Student: The target is UPF0352 protein VF_1649 from Aliivibrio fischeri: MAITSKYSNKQIEQMLTEMVDVLDKHRAPADLSLMLVGNIATNVLNQEVPAEQRQIIAEKFAQALLSSLDKPKTH

The starting antibody Fv is: VH: EVQLVESGAEVKKPGSSVKVSCKASGDSLNFLEVSWVRQAPGQGLEWMGGIFPLIGTTNYAQKFQGRVTITADESTSTAYMELSSLRSEDTAVYYCARDELTRSGGKIYYLSFAVWGQGTTVTVSS VL: QSALTQPASVSGSLGQSVTISCTGSSSDVGRYDSVSWYQQHPGKAPNLMIYDTLRLPGVSNRFSGSKSGNTASLTISGLQAEDEADYYCSSEGESEPWVFGGGTKLTVL

This is the structural model for those sequences.
């Protein structure tokens, strides 16, 4: 799957705010929140990414997630 | 806090190519767009193109279409910009810049060109 | 031939206020609502100061962004010597994804 157009900043902002607001409205704890967003990601991969590319894209997604985490403090 | 560190200055002859790297330190090239912006001496800022590193989707300014190639390697947290068929008017400082998200007042904001590399001077001369 | 028009230079004395404008030149260029402002000191990379009307963390409250019609404005009050720099606006374009204004050189007298 290729994304061939740039999304507007306002569209991205609105969609992200609405998604977070759903979690906030229901006071979703971390385990529920991660279950929800994980299942959404899996559904997108299965529905929108061609089967032969799913593993590669899923691995890139996981690596991007791991690399985006704040590092724990060592002191 | 993300810092973007670019490769060193380059001196090139007309007709050649240059490839500039942009490495994220302290963080990664995450889900957000990385762009390349250049600035010729005494001139303004000019967007060249960008990449969403996860899928590798690129978008290029029409002026550079066909001469610029932008890539990313998530495993090394590095983006690359290659400009071919160099001319003297390509003499410029080349910046990478990354978008960021921030939350303020219950809203999420998408900040374009939020973090900048230090710039790579490319000089094209005979 | 920037789609976003800025004055080439502005000046003001220490302690005064200045305003830098950024005006769209046609309906095919940048949305006014999403104009960002960058400060660039000589030899340094640009630095994001204002996104739309949001002031970034660490940016002095002397800097403010505003908009009216298809013109965005950056106002700097209480001018200090360190404010002397080049200032750029940017916006999303309809024909191009990103457009920068031509830049404004601020001189503090």
């Amino acid at each position: 799957m290729a994304i061939t157009s740039k999304y507007s900043n306002k569209q991205i902002e609105q969609m992200l705010t609405e998604m977070v607001d759903v979690l906030d409205k229901h006071r979703a704890p971390a385990d529920l929140s991660l279950m929800l967003v994980g299942n959404i990601a899996t559904n997108v991969l299965n529905q929108e990414v061609p089967a032969e590319q799913r593993q590669i894209i899923a691995e890139k997604f996981a690596q991007a997630l791991l690399s985006s985490l704040d590092k724990p403090k060592t002191h | 806090e993300v810092q973007l560190v670019e490769s060193g200055a380059e001196v090139k002859k007309p007709g050649s190519s240059v490839k500039v790297s942009c490495k994220a330190s302290g963080d990664s090239l995450n889900f957000l767009e990385v762009s390349w912006v250049r600035q010729a001496p005494g001139q303004g800022l000019e967007w060249m193109g960008g990449i969403f590193p996860l899928i590798g989707t690129t978008n290029y300014a029409q002026k550079f279409q066909g001469r610029v190639t932008i890539t990313a390697d998530e495993s090394t947290s590095t983006a690359y910009m290659e400009l071919s068929s160099l001319r003297s008017e390509d003499t410029a400082v080349y910046y990478c810049a990354r978008d960021e998200l921030t939350r303020s007042g219950g809203k999420i904001y998408y900040l374009s060109f939020a973090v900048w590399g230090q710039g790579t001077t490319v000089t094209v001369s005979s | 031939q920037s789609a976003l028009t800025q004055p080439a230079s502005v000046s003001g004395s220490l302690g005064q206020s200045v305003t830098i404008s950024c005006t769209g030149s046609s309906s095919d260029v940048g949305r006014y609502d999403s104009v960002s402002w960058y400060q660039q000191h000589p030899g340094k990379a640009p630095n994001l100061m204002i996104y739309d009307t949001l002031r970034l963390p660490g940016v002095s409250n002397r800097f403010s962004g505003s908009k009216s019609g298809n013109t965005a404005s950056l106002t700097i009050s209480g001018l200090q010597a360190e404010d002397e720099a080049d200032y750029y606006c940017s916006s999303e374009g309809e024909s191009e994804p990103w457009v920068f204004g031509g830049g404004t050189k601020l001189t503090v007298l």

All structures and binding effects here are computed predictions, not laboratory measurements.

With each chain numbered sequentially, the first candidate is heavy N59E, in CDR-H2, where the asparagine grazes target K6. What happens?

Tutor: Predicted affinity falls, so the starting design remains the parent. No reliable pose emerges, which leaves the cause unclear.

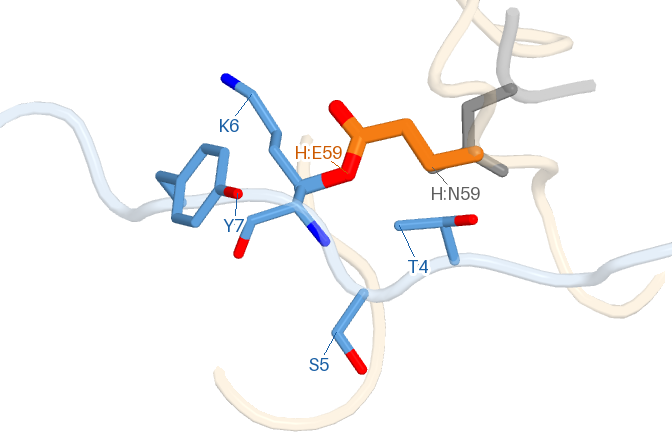
Heavy N59E, with the old side chain gray, the new one orange, and target T4, S5, K6 and Y7 blue. Here and below, any dashes link polar atoms that lie close in one sampled model; the text follows the consensus of the predictions, so the two can differ.

Student: Heavy I108, in CDR-H3, rests against target L16 and V20, and its backbone hydrogen-bonds to T17. What about I108K?

Tutor: It is predicted to be neutral and is not kept. Lysine only brushes target E13 and V20, and heavy R103 loses its salt bridge to target D24. New contacts with target K6 and S67 may compensate.

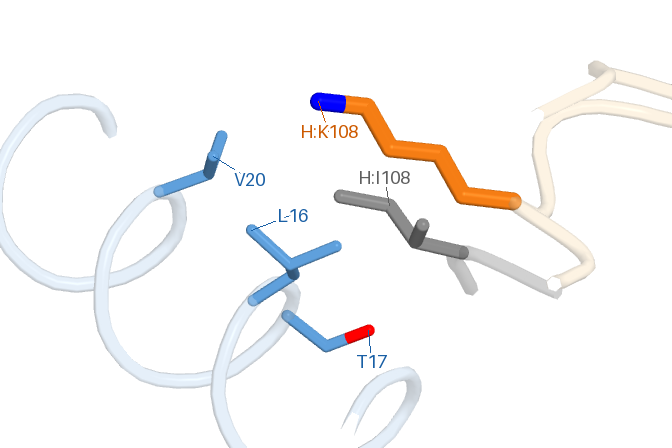
Heavy I108K with target L16, T17 and V20.

Student: And heavy L101I, where the leucine leans on target L16?

Tutor: It ranks about level, so the parent stays. Isoleucine also meets L16, suggesting that either hydrophobic shape suits this spot.

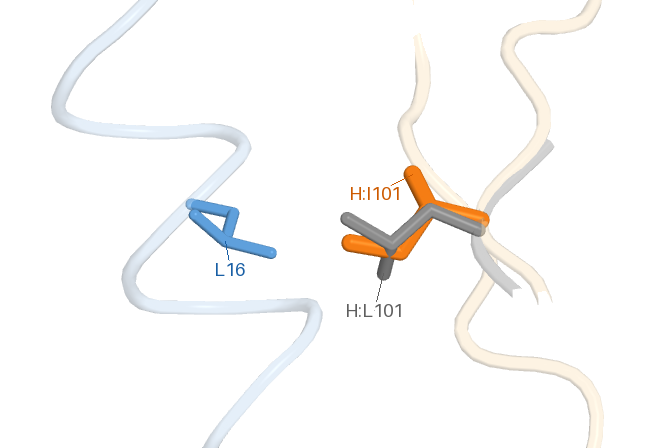
Heavy L101I with target L16.

Student: Next come heavy I55F, T102Y and R103K with light G93A. Heavy I55 contacts target I57, heavy R103 pairs with target D24, and the others have no steady partner.

Tutor: Predicted affinity is essentially unchanged, and none is kept. Phenylalanine reaches target I3 and V49 as well as I57, while lysine merely skims V20 and D24. Added packing may offset the lost salt bridge.

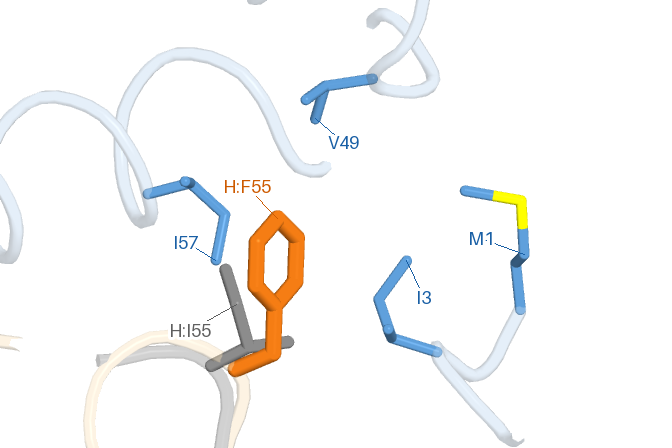
Heavy I55F with target M1, I3, V49 and I57.

Student: Heavy G106 lightly touches target T17 and D21. How does G106N fare?

Tutor: It is predicted to bind more weakly and is dropped. The pose is too uncertain for contacts to explain why.

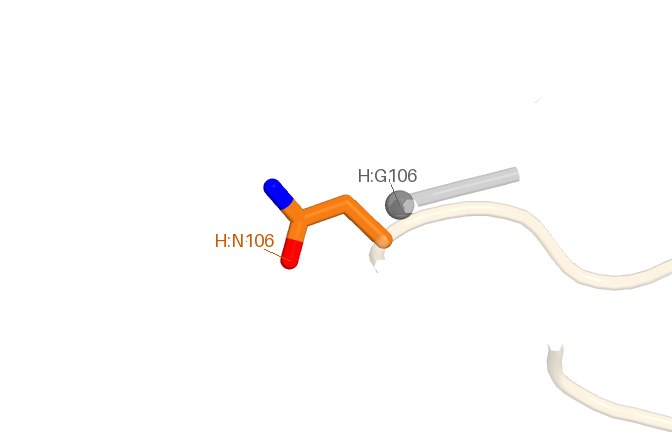
Heavy G106N, with the old binder overlaid on the new pose and no target residue near enough to draw.

Student: What about heavy E33D, in CDR-H1? The glutamate just reaches target K6.

Tutor: Predicted affinity rises, and this becomes the parent. Aspartate nestles against target A2, I3 and T4, hydrogen-bonding to the backbone of I3 and T4. Heavy F52 and N59 also engage this stretch, though light P97 and W98 lose their packing on target K6. The shorter side chain probably places its carboxylate where the target's N-terminal backbone can donate hydrogen bonds.

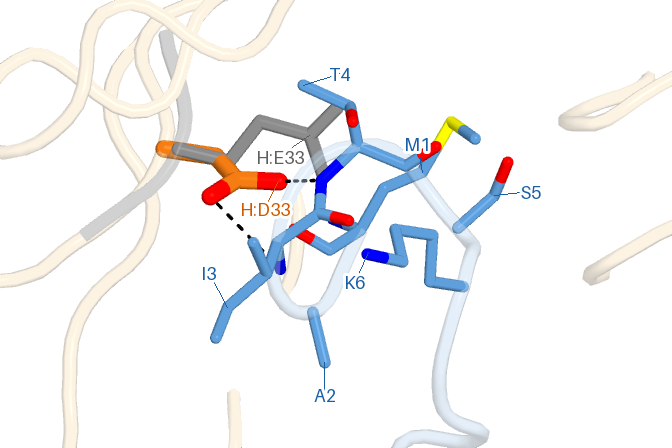
Heavy E33D with target M1 through K6.

Student: Now heavy S28G, N30G, G56D and G106S. Heavy S28 touches target S67 and shares a backbone hydrogen bond with it. Heavy N30 and G106 graze target S68 and T17 respectively, and heavy G56 has no stable contact.

Tutor: The set is predicted to be slightly beneficial and is carried forward. Heavy D56 forms a salt bridge with target K60, while the new glycines and serine make only glancing contacts. The bridge may help, but no replacement is isolated. Heavy D27 also comes close to the like-charged target D70.

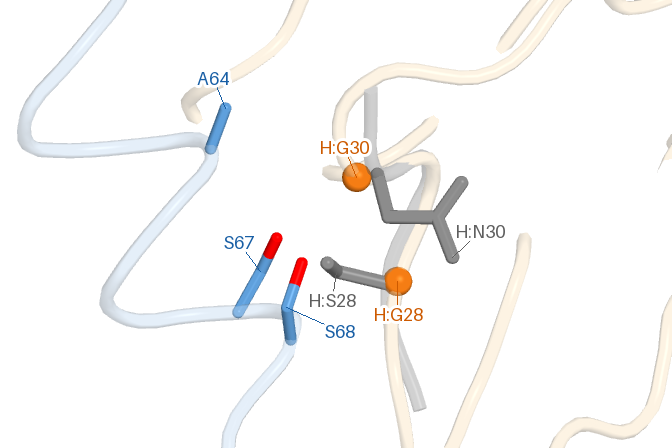
Heavy S28G and N30G with target A64, S67 and S68.

Student: Consider heavy I51Q and Y110K with light D52I and E92M. Heavy I51 grazes target T4, and heavy Y110 lies against target A2, N9, I12 and E13. Light D52 pairs with target K10, while light E92 contacts target M1, S8 and the N9 backbone.

Tutor: This candidate ranks far lower and is discarded. Heavy K110 retains much of the tyrosine's contact, heavy Q51 stays marginal, and light M92 meets target A2 and S8. However, the light chain's K10 salt bridge and N9 backbone bond vanish, and heavy D33 lets go of target T4. These polar losses may matter, though their shares cannot be separated.

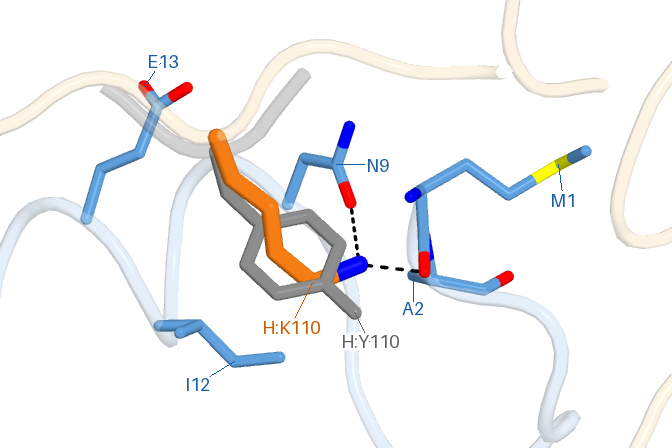
Heavy Y110K with target M1, A2, N9, I12 and E13.

Student: How about heavy G30S, T57Q and R103L with light D52R? Heavy G30 skims target A64, S67 and S68, and heavy T57 skims target I3 and T4. Heavy R103 and light D52 bridge to target D24 and K10 respectively.

Tutor: Predicted affinity is much lower, so the parent stands. There is no dependable pose, but removing those salt bridges and putting arginine near target K10 is a plausible cause.

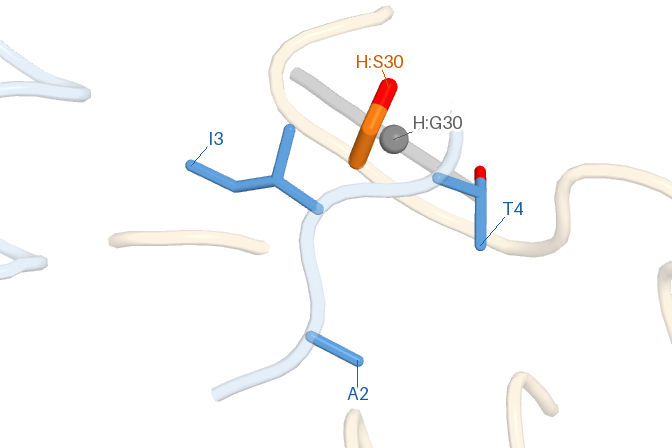
Heavy G30S, with the old binder overlaid on the new pose, and target A2, I3 and T4.

Student: What if heavy G30N and D33E come together? The glycine brushes target A64, S67 and S68, and the aspartate holds target I3 and T4.

Tutor: The pair is predicted to be strongly deleterious and is not adopted. The pose shifts: glutamate forms a salt bridge with target K6 in place of the backbone bonds, and heavy F52 loses target I3. The asparagine makes little contact. Since E33D helps alone, the longer acid is the likelier cause.

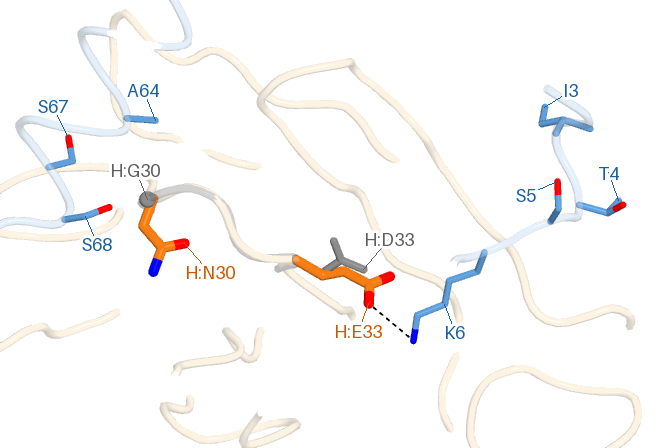
Heavy D33E and G30N with target I3 through K6, A64, S67 and S68.

Student: Another candidate combines heavy G30N, F31Y, D33E and D56G. Heavy G30 and D33 start as just described, heavy F31 sits against target F61, A64 and L65, and heavy D56 pairs with target K60.

Tutor: Predicted affinity falls sharply, and the parent is retained. No trustworthy pose results. The previous pair could account for the drop, so this says little about F31Y or D56G.

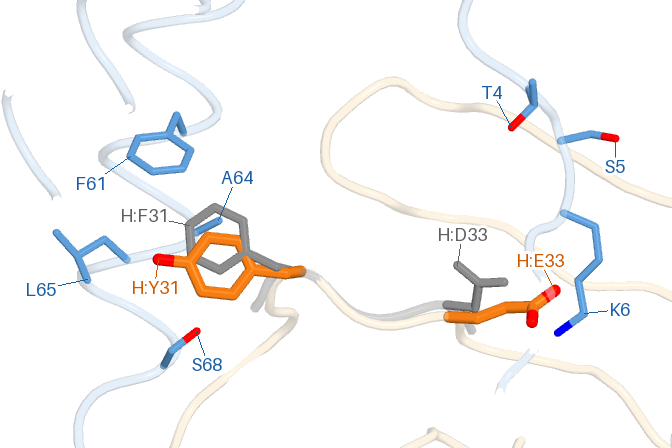
Heavy F31Y and D33E with target residues including T4, K6, F61, A64 and L65.

Student: What does heavy I108V do, given the isoleucine's contacts with target L16, T17 and V20?

Tutor: It ranks alongside the parent, which stays. Valine keeps the L16 packing and T17 hydrogen bond but loses V20. As with lysine, close packing on V20 seems dispensable.

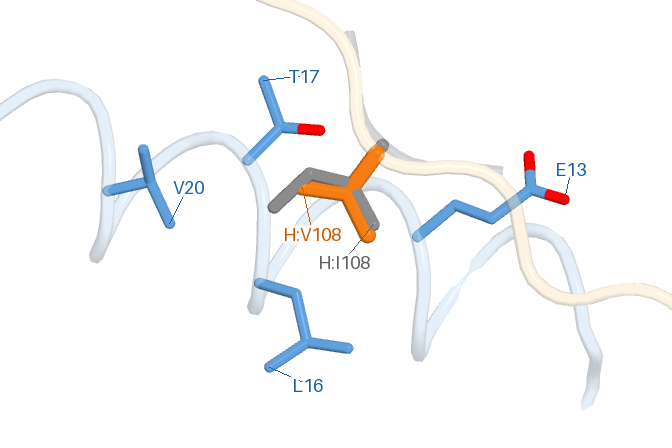
Heavy I108V with target E13, L16, T17 and V20.

Student: And heavy F113N with light E96S? Neither old residue consistently touches the target.

Tutor: This candidate is predicted to bind slightly more tightly and becomes the parent. Asparagine just brushes target M1 and serine has no steady partner, so the contacts do not explain the gain.

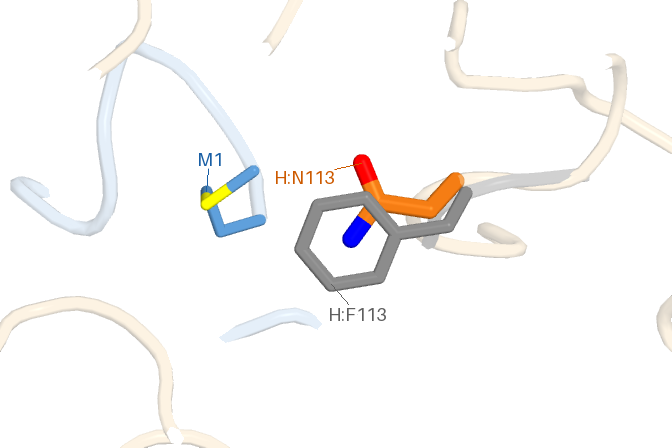
Heavy F113N with target M1.

Student: Take heavy D27H, D33F, D99F and S112T. Heavy D27 is near target D70, and heavy D33 holds target I3 and T4. Heavy D99 and S112 hydrogen-bond to the target's M1 backbone, the serine also to N9.

Tutor: It ranks lower and is set aside. Histidine gains a hydrogen bond to target D70, but heavy F33 has no stable contact, and heavy F99 and T112 only graze target N9. The salt bridge to target K60 also goes. Phenylalanine cannot replace aspartate's hydrogen bonds, so releasing the target's N-terminus probably outweighs any gain.

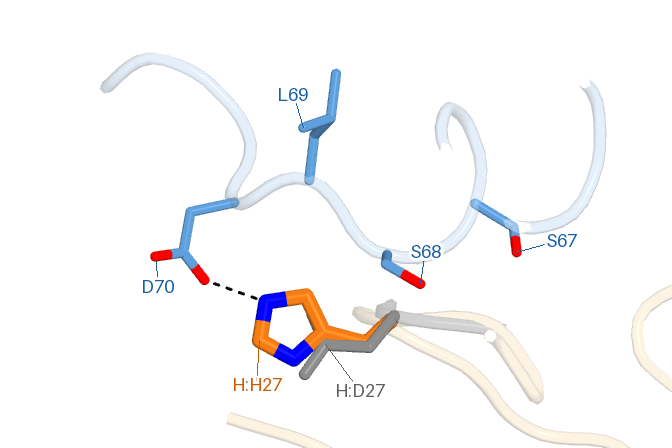
Heavy D27H with target S67 through D70.

Student: Heavy G30 now hydrogen-bonds through its backbone to target S67. What about G30L?

Tutor: Predicted affinity holds about steady, and glycine stays. Leucine rests on target S68 instead, perhaps an even trade.

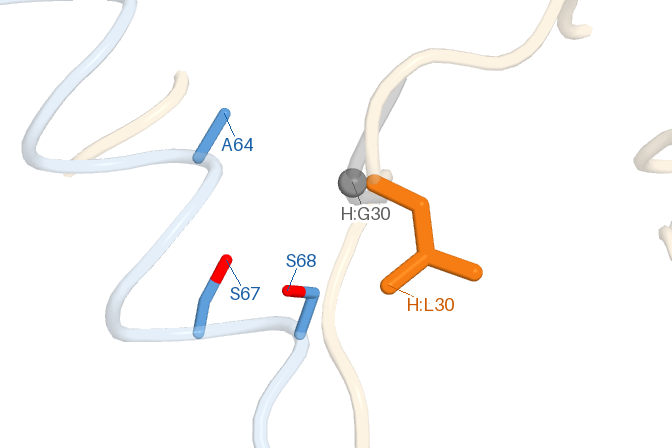
Heavy G30L with target A64, S67 and S68.

Student: Which design is best overall?

Tutor: The one carrying heavy S28G, N30G, E33D, G56D, G106S and F113N with light E96S. It ranks far higher than the start, with a moderately confident predicted interface: VH: EVQLVESGAEVKKPGSSVKVSCKASGDGLGFLDVSWVRQAPGQGLEWMGGIFPLIDTTNYAQKFQGRVTITADESTSTAYMELSSLRSEDTAVYYCARDELTRSGSKIYYLSNAVWGQGTTVTVSS VL: QSALTQPASVSGSLGQSVTISCTGSSSDVGRYDSVSWYQQHPGKAPNLMIYDTLRLPGVSNRFSGSKSGNTASLTISGLQAEDEADYYCSSEGESSPWVFGGGTKLTVL

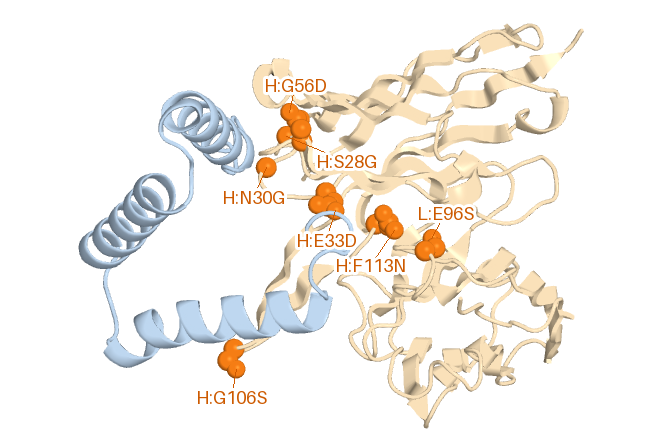
The final complex, with the target pale blue, the binder pale orange, and side chains that differ from the start as orange spheres.

Student: What does this target want from a binder?

Tutor: The predictions most clearly favor a short hydrogen-bond acceptor, aspartate, at heavy 33, facing the target's I3 and T4 backbone. Polar heavy N59, D99 and S112 also hold that N-terminal stretch.

Along the helices, the modelled interface uses hydrophobic side chains: heavy F31, L54 and I55 on the target patch around I57, F61 and L65, heavy L101 and I108 on target L16, and heavy Y110 around target I12. Complementary charges accompany them, with heavy D56, heavy R103 and light D52 facing target K60, D24 and K10 respectively, though none is replaced alone.

Heavy 30, 101 and 108 tolerate some variation. The predictions disfavor heavy N59E, heavy G106N, and combinations that put a larger residue at heavy 33 or remove the acid at light 52.